User: The target is protein archease, with this sequence: MTYKYLEHEADVGILAIGKTLEEAFSEGAKAMFNVMVDIEGVGAKKEVGIKCKAKDIPALFVEWLNELINKRDVEEMFFSEFKVSVKKNEGYELTGKAIGEKINLDIHQVKTEVKAATYSGLKFEEKNKKYYLQCVLDI

The starting nanobody, numbered sequentially along its chain, is: QVQLQESGGGLVEAGGSLRLSCLGSGLDLSRFIVGWFRQAPGKEREFVASIGRIDNSTNYADSVKGRFTISRDNAKNTVYLQMSSLKPEDTAVYYCAGLSFSRGLVWGQGTQVTVSS

Predicted complex (target, then binder):
């Protein structure tokens, strides 16, 4: 249900918190895009489908964020809203949607570029009926 | 040193035309969303025009629609701003800016355009 920025010397750490795993994934995505652009200025006008897989939840979080970066590049869009569904099989599968609009230098307040989500500082905790996910973004 | 290099500015009479160029020096502009911005003395920098990386879609500020055209020549690694029907109000320093997903937002040094009445 929220996100925070963690102290990190040259890069940016994010901490995503949700009442569900899917909400934590969505908040992590919002945190990442708000590093790149003022996310409040990004309209939710077009959907892009997201699929990714990983062996565990922390790895899935990194794959989720990196697939969003790929879609930003391929679709030339910023995203501001996210829908996530996670299914457990032998590992984990994520099916989701990123909602945003075409990059428009007139209206979008571009900030710091994010090159990748990394495994640095990667942590997953489930406590007090909340889900906590964190990692470091390579900027 | 990698940067954007603007050229083509100068002094022109009202109603005249100029063509600005933005050359990628050590940057492959085909990988950039490119825009032109301008700043008149004592005013904030404002958006003028932009051209998309993938589909070359264009956007223009209302104040220049129908008079300015942005275009891209990837073979020359250059983005152009063709300015027509120039007005004294178009007088400003014009900046090229590029957004890439590996370098973020990169700015040129600017080129002066002066439109005399």
């Amino acid at each position: 249900m929220t996100y925070k920025y963690l102290e990190h010397e040259a890069d940016v750490g994010i901490l995503a918190i949700g009442k569900t795993l899917e909400e934590a994934f969505s908040e992590g995505a919002k945190a990442m895009f708000n590093v790149m652009v003022d996310i409040e200025g990004v309209g939710a006008k077009k959907e892009v489908g997201i699929k990714c897989k990983a062996k565990d939840i922390p790895a899935l979080f990194v794959e989720w964020l990196n697939e969003l970066i790929n879609k930003r590049d391929v679709e030339e869009m910023f995203f501001s809203e996210f829908k996530v569904s996670v299914k457990k099989n032998e590992g984990y599968e994520l099916t989701g949607k990123a909602i945003g609009e075409k990059i428009n230098l007139d209206i979008h307040q571009v900030k710091t570029e994010v090159k990748a989500a990394t495994y640095s500082g990667l942590k997953f905790e489930e406590k007090n009926k909340k889900y906590y996910l964190q990692c470091v973004l390579d900027i | 040193q990698v940067q954007l290099q603007e050229s083509g500015g100068g002094l022109v009479e009202a109603g005249g035309s100029l063509r600005l160029s933005c050359l990628g020096s050590g940057l492959d502009l085909s990988r950039f969303i490119v825009g032109w911005f301008r700043q008149a003395p004592g005013k904030e920098r404002e958006f003028v025009a932009s051209i998309g990386r993938i589909d070359n879609s264009t956007n223009y500020a209302d104040s220049v629609k129908g008079r300015f055209t942005i275009s891209r020549d990837n073979a020359k690694n250059t983005v152009y701003l063709q300015m027509s029907s120039l007005k004294p109000e178009d007088t400003a320093v014009y900046y090229c800016a590029g957004l890439s997903f590996s370098r973020g937002l990169v700015w040129g040094q600017g080129t002066q355009v002066t439109v005399s009445s």

Advisor: All structures and outcomes discussed here are computed predictions, with no experimental check behind them.

User: The first round changes I to N at position 33, in the binder's CDR1. The isoleucine rests against target E76, I103 and L105. What happens?

Advisor: Computed binding goes down sharply, and the start remains the working design. The variant has no reliable placement on the target. A polar amide is probably a poor replacement for a hydrocarbon side chain beside the greasy target pair I103 and L105.

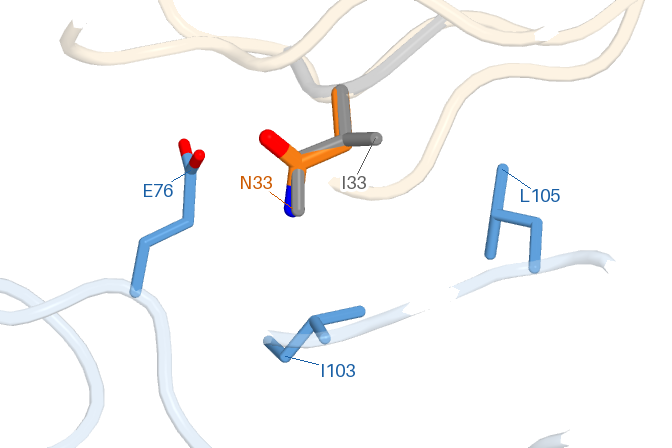
I to N at position 33 is overlaid on the earlier pose, with the old side chain gray, the new one orange and target E76, I103 and L105 blue. Only one of the repeated predictions is pictured each time, with dashes for its possible hydrogen bonds; the discussion ignores those that don't recur across predictions.

User: What about I to T at position 54, in CDR2, where the isoleucine lies against target E76?

Advisor: Predicted binding is about the same, so the mutation is not kept. Threonine makes a hydrogen bond to target E76, which may simply offset the packing given up.

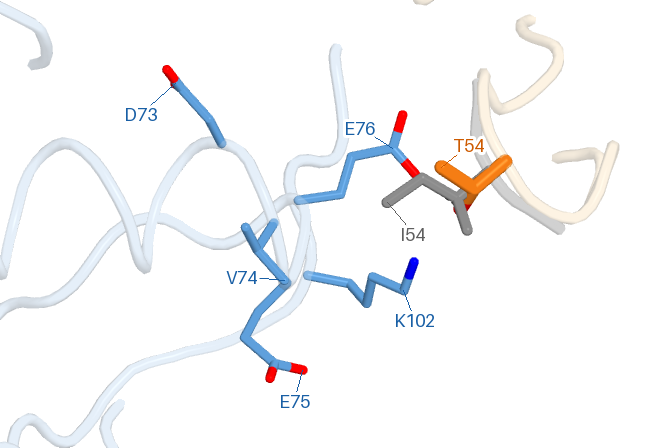
I to T at position 54 is shown with target D73, V74, E75, E76 and K102.

User: Binder G52, also in CDR2, only grazes target E76. How does G to L at position 52 do?

Advisor: It is predicted to boost binding and enters the working design. The leucine packs against target E76, a contact that binder I33 gives up, and the backbone of binder I54 gains a hydrogen bond to the same glutamate. Leucine probably fills spare room and helps settle the loop around it.

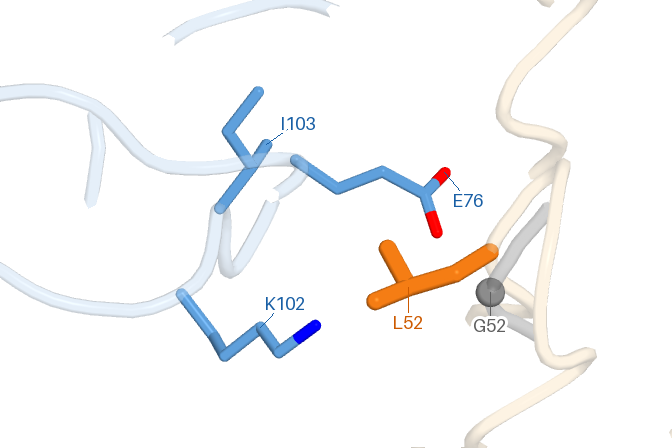
G to L at position 52 appears beside target E76, K102 and I103.

User: Next is I to R at position 33. The isoleucine now touches target I103 and L105.

Advisor: This variant underperforms badly in silico and is dropped. No dependable bound arrangement emerges. Together with the asparagine result, this suggests that the hydrophobic target patch needs a nonpolar partner here.

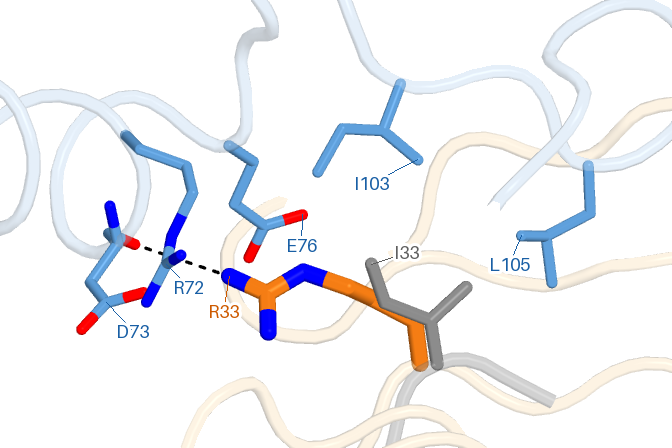
I to R at position 33 is drawn with target R72, D73, E76, I103 and L105.

User: In CDR1, binder G35 just brushes target L105. What does G to N at position 35 do?

Advisor: It is predicted to destabilize the complex severely, so glycine stays. The binder can no longer be placed with confidence. Asparagine may be too large or too polar for the space beside the target leucine.

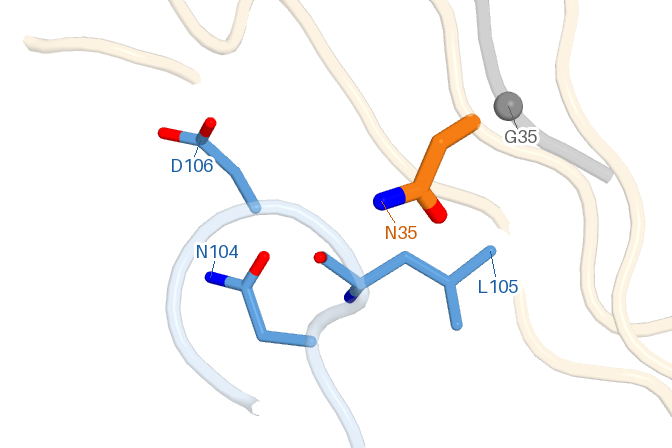
G to N at position 35 is shown near target N104, L105 and D106.

User: And G to H at position 104, in CDR3? That glycine has only a faint contact with target E113.

Advisor: Computed binding goes down, and the mutation is left out. Histidine does lean on target T112, so the contacts alone don't explain the loss. The loop may depend on glycine's small size or backbone freedom.

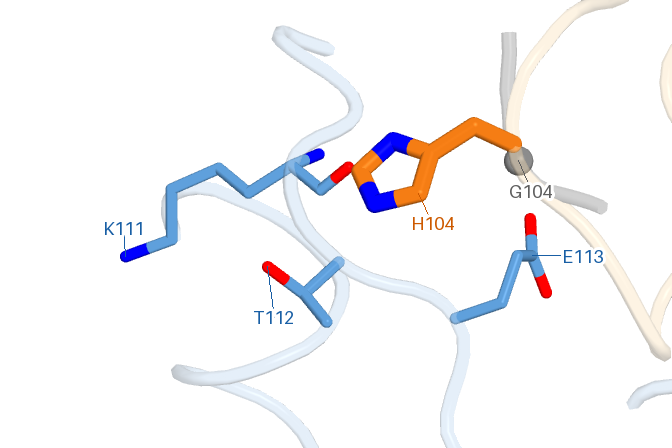
G to H at position 104 appears with target K111, T112 and E113.

User: Binder L99, in CDR3, sits against target V110 and E113. How about L to H at position 99?

Advisor: That is predicted to diminish binding, so leucine stays. Histidine keeps the contact with target V110 and hydrogen-bonds to target E113, while binder L52 picks up target K102. The new polar bond apparently fails to repay the loss of leucine's hydrophobic fit.

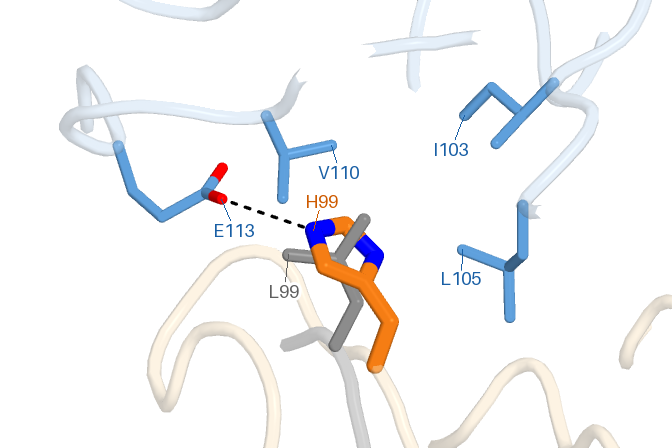
L to H at position 99 is drawn among target I103, L105, V110 and E113.

User: What if the same leucine, against target V110 and E113, changes from L to D at position 99?

Advisor: It also underperforms in silico and is discarded. Aspartate puts a negative charge near target E113, and binder F101 loses its contact with target D73. Charge repulsion probably adds to the cost of removing a nonpolar side chain.

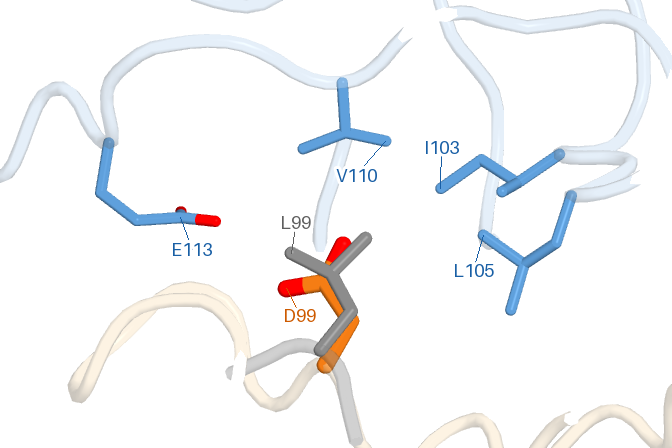
L to D at position 99 is shown with target I103, L105, V110 and E113.

User: Back in CDR1, binder V34 hardly reaches target L105. What comes of V to A at position 34?

Advisor: Computed binding holds about level, and the working design keeps valine. Alanine has no consistent target contact, although binder L52 gains one with target K102. This side chain seems to contribute little to the interface.

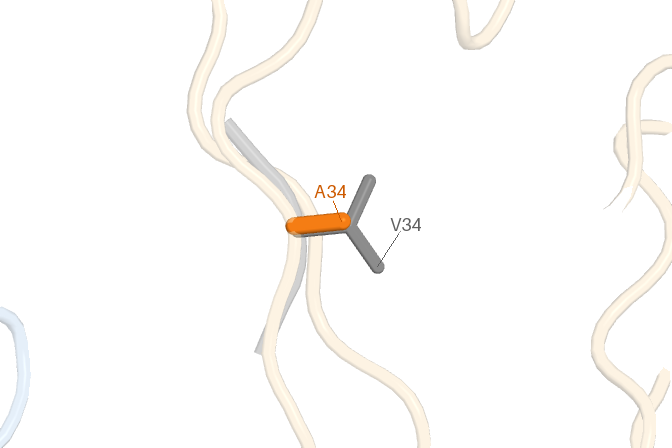
V to A at position 34 is shown, with no target residue near enough to draw.

User: In CDR3, binder S100 skims target E113. How does S to R at position 100 fare?

Advisor: Computed binding goes down, so the mutation is set aside. Arginine still only skims target E113 and forms no salt bridge, while binder S102 comes to rest on target K115. These contacts leave the decline unexplained, though extra bulk might hinder the loop.

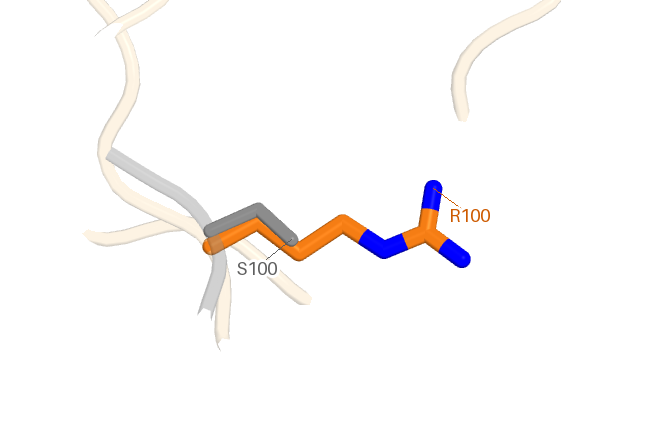
S to R at position 100 appears without any target residue in drawing range.

User: Binder D55, in CDR2, forms a salt bridge with target K102 but lies near the like-charged target E76. What about D to N at position 55?

Advisor: It is predicted to destabilize the complex, and aspartate stays. The neutral asparagine loses the salt bridge and makes only marginal contact with target E76. In this design, attraction to the lysine seems to outweigh repulsion from the glutamate.

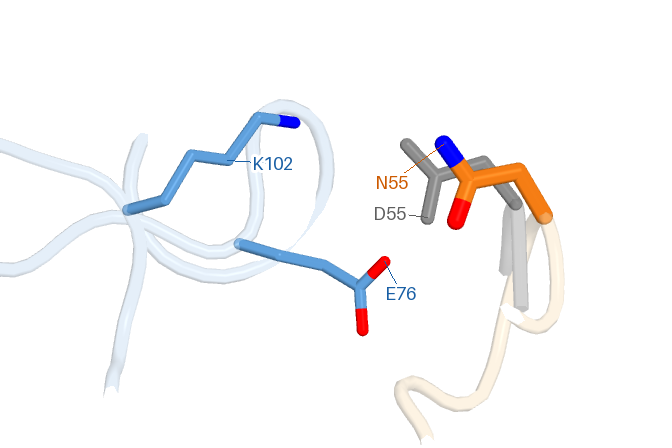
D to N at position 55 is drawn with target E76 and K102.

User: Now G to A at position 35, the glycine that brushes target L105?

Advisor: Predicted binding is essentially unchanged, so alanine is not adopted. Both the alanine and binder L99 now pack against target L105, with no clear benefit. A methyl group appears to be tolerated where the larger, polar asparagine is not.

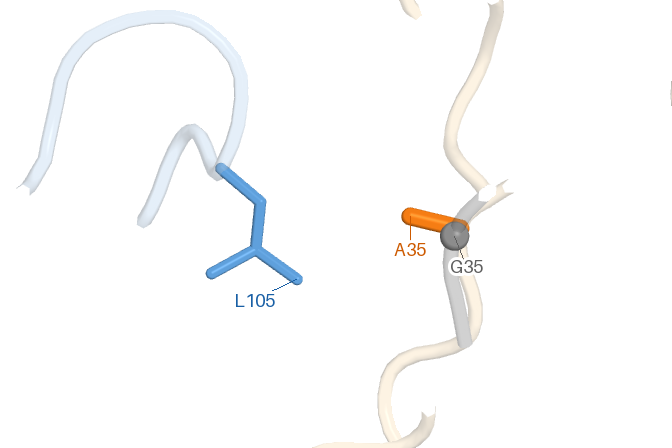
G to A at position 35 is shown next to target L105.

User: Binder S102, in CDR3, lightly touches target K115. What follows from S to G at position 102?

Advisor: Computed binding goes up, and this mutation joins L52 in the working design. The glycine backbone makes a hydrogen bond to target E113. Removing the side chain probably lets the loop turn a backbone amide toward that carboxylate.

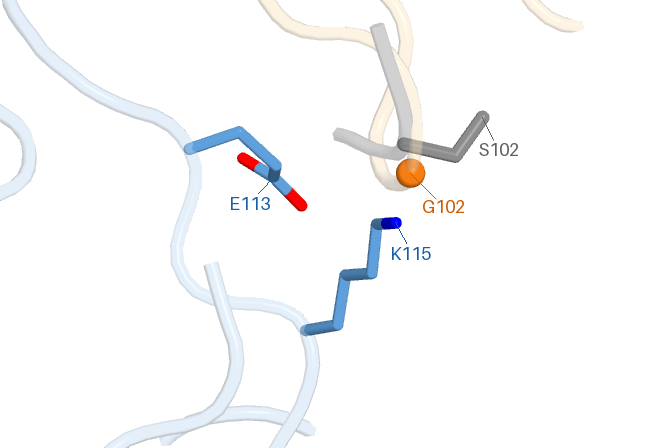
S to G at position 102 appears with target E113 and K115.

User: Binder I54 now contacts target V74 and E76, with a backbone hydrogen bond to the latter. How does I to T at position 54 do in this setting?

Advisor: Again it roughly ties in silico, and isoleucine stays. Threonine keeps the backbone bond and packing with target E76 and adds a side-chain hydrogen bond, but lets go of target V74. Binder I33 and R53 gain packing with target E76 as binder L52 loses it, and binder D55 loses its salt bridge to target K102. The gains and losses plausibly cancel.

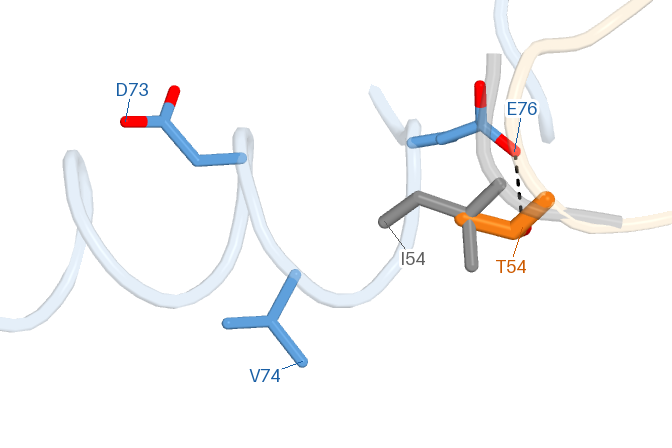
I to T at position 54 is drawn beside target D73, V74 and E76.

User: What about S to G at position 100, where the serine still only skims target E113?

Advisor: It outperforms the working design in silico and is carried forward. Contact with target E113 remains minimal, so no new interaction accounts for the gain. Since arginine does worse here than serine, a small, flexible residue may help CDR3 take a favorable shape.

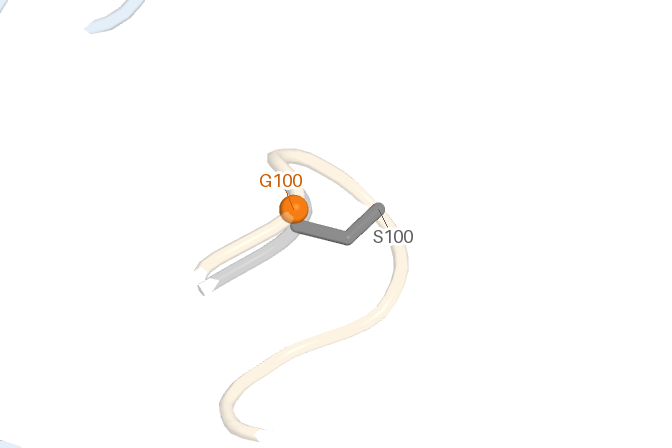
S to G at position 100 is shown, with no target residue close enough to include.

User: Binder F101, in CDR3, nestles against target R72, D73 and I103. What does F to W at position 101 do?

Advisor: It is predicted to diminish binding, so phenylalanine stays. Tryptophan loses those contacts and merely grazes target E113. Binder L99 also loses target I103, although the binder's own L105 now meets target L105. The larger ring probably cannot fit where the phenyl ring sits.

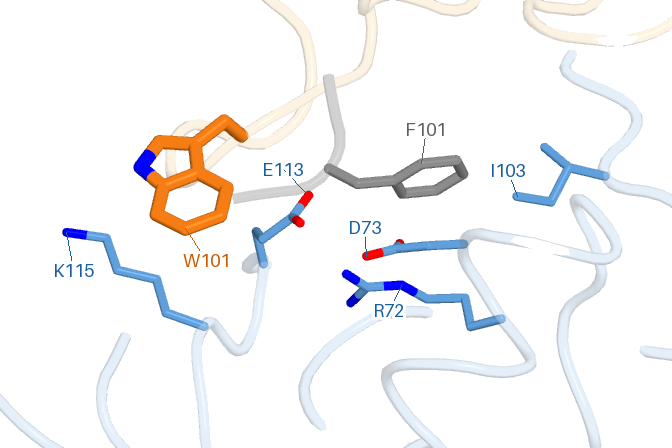
F to W at position 101 appears among target R72, D73, I103, E113 and K115.

User: How about G to R at position 104, the glycine in faint contact with target E113?

Advisor: Computed binding goes down steeply, and the mutation is rejected. Arginine scarcely reaches target K111. Meanwhile, binder F101 loses target R72 and I103, and binder G102 loses its backbone bond to target E113. As with histidine, a large side chain seems to disturb the loop, here enough to displace important neighbors.

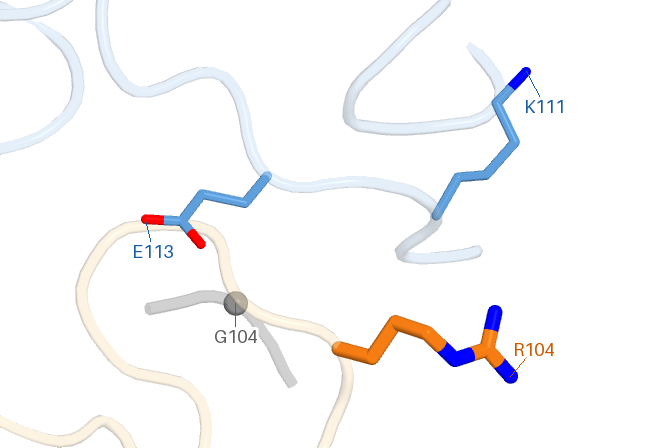
G to R at position 104 is drawn with target K111 and E113.

User: Binder G102 hydrogen-bonds through its backbone to target E113. What happens with G to N at position 102?

Advisor: The variant underperforms in silico, so glycine is retained. The hydrogen bond disappears, and asparagine only brushes target E113 and K115. Serine lacks that bond too, which suggests it needs a backbone geometry that glycine reaches most easily.

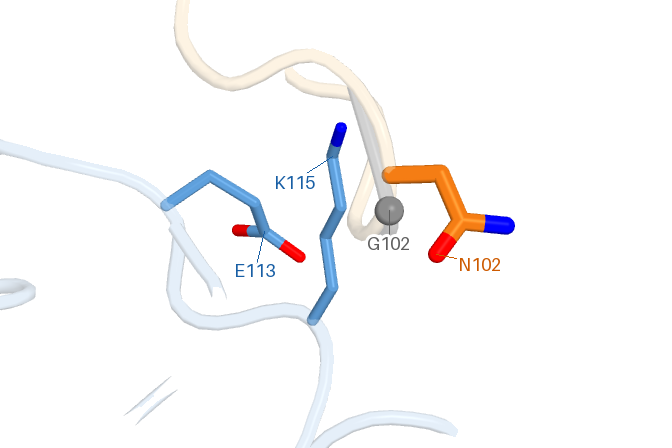
G to N at position 102 is shown near target E113 and K115.

User: Which design is best overall?

Advisor: It is the working design carrying G to L at position 52, S to G at position 102 and S to G at position 100. It far outperforms the start in silico, and its interface is predicted with confidence.

Its sequence is: QVQLQESGGGLVEAGGSLRLSCLGSGLDLSRFIVGWFRQAPGKEREFVASILRIDNSTNYADSVKGRFTISRDNAKNTVYLQMSSLKPEDTAVYYCAGLGFGRGLVWGQGTQVTVSS

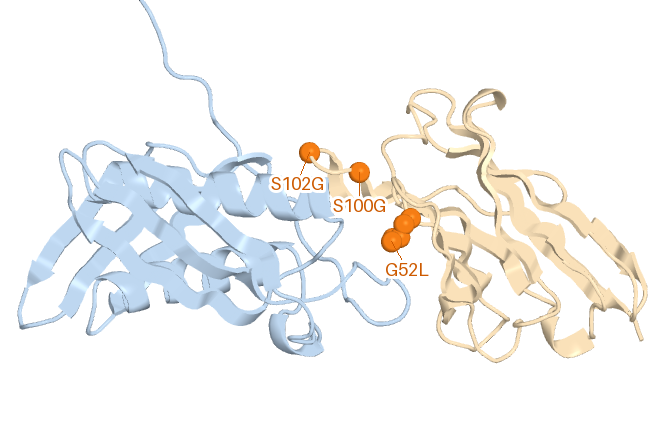
The whole final complex shows the target in pale blue and the binder in pale orange, with side chains that differ from the start as orange spheres.

User: What does this target want from a binder?

Advisor: The predictions favor nonpolar side chains over target I103, L105 and V110, supplied by binder I33, F47, L99 and L105. They also prefer phenylalanine to tryptophan at binder position 101, against target R72, D73 and I103.

Target E76 anchors CDR2 in the modelled complex. Binder L52 packs against it, R53 forms a salt bridge with it, and the backbones of R53 and I54 hydrogen-bond to it. Binder position 54 accepts isoleucine or threonine. Aspartate is favored over asparagine at 55, although its salt bridge to target K102 is absent from the final prediction.

In CDR3, the predictions favor glycine at 100, 102 and 104, with the backbone at 102 bonding to target E113. They disfavor bulky replacements for those glycines, polar or charged residues at binder positions 33 and 99, and asparagine at 35, where glycine or alanine fits.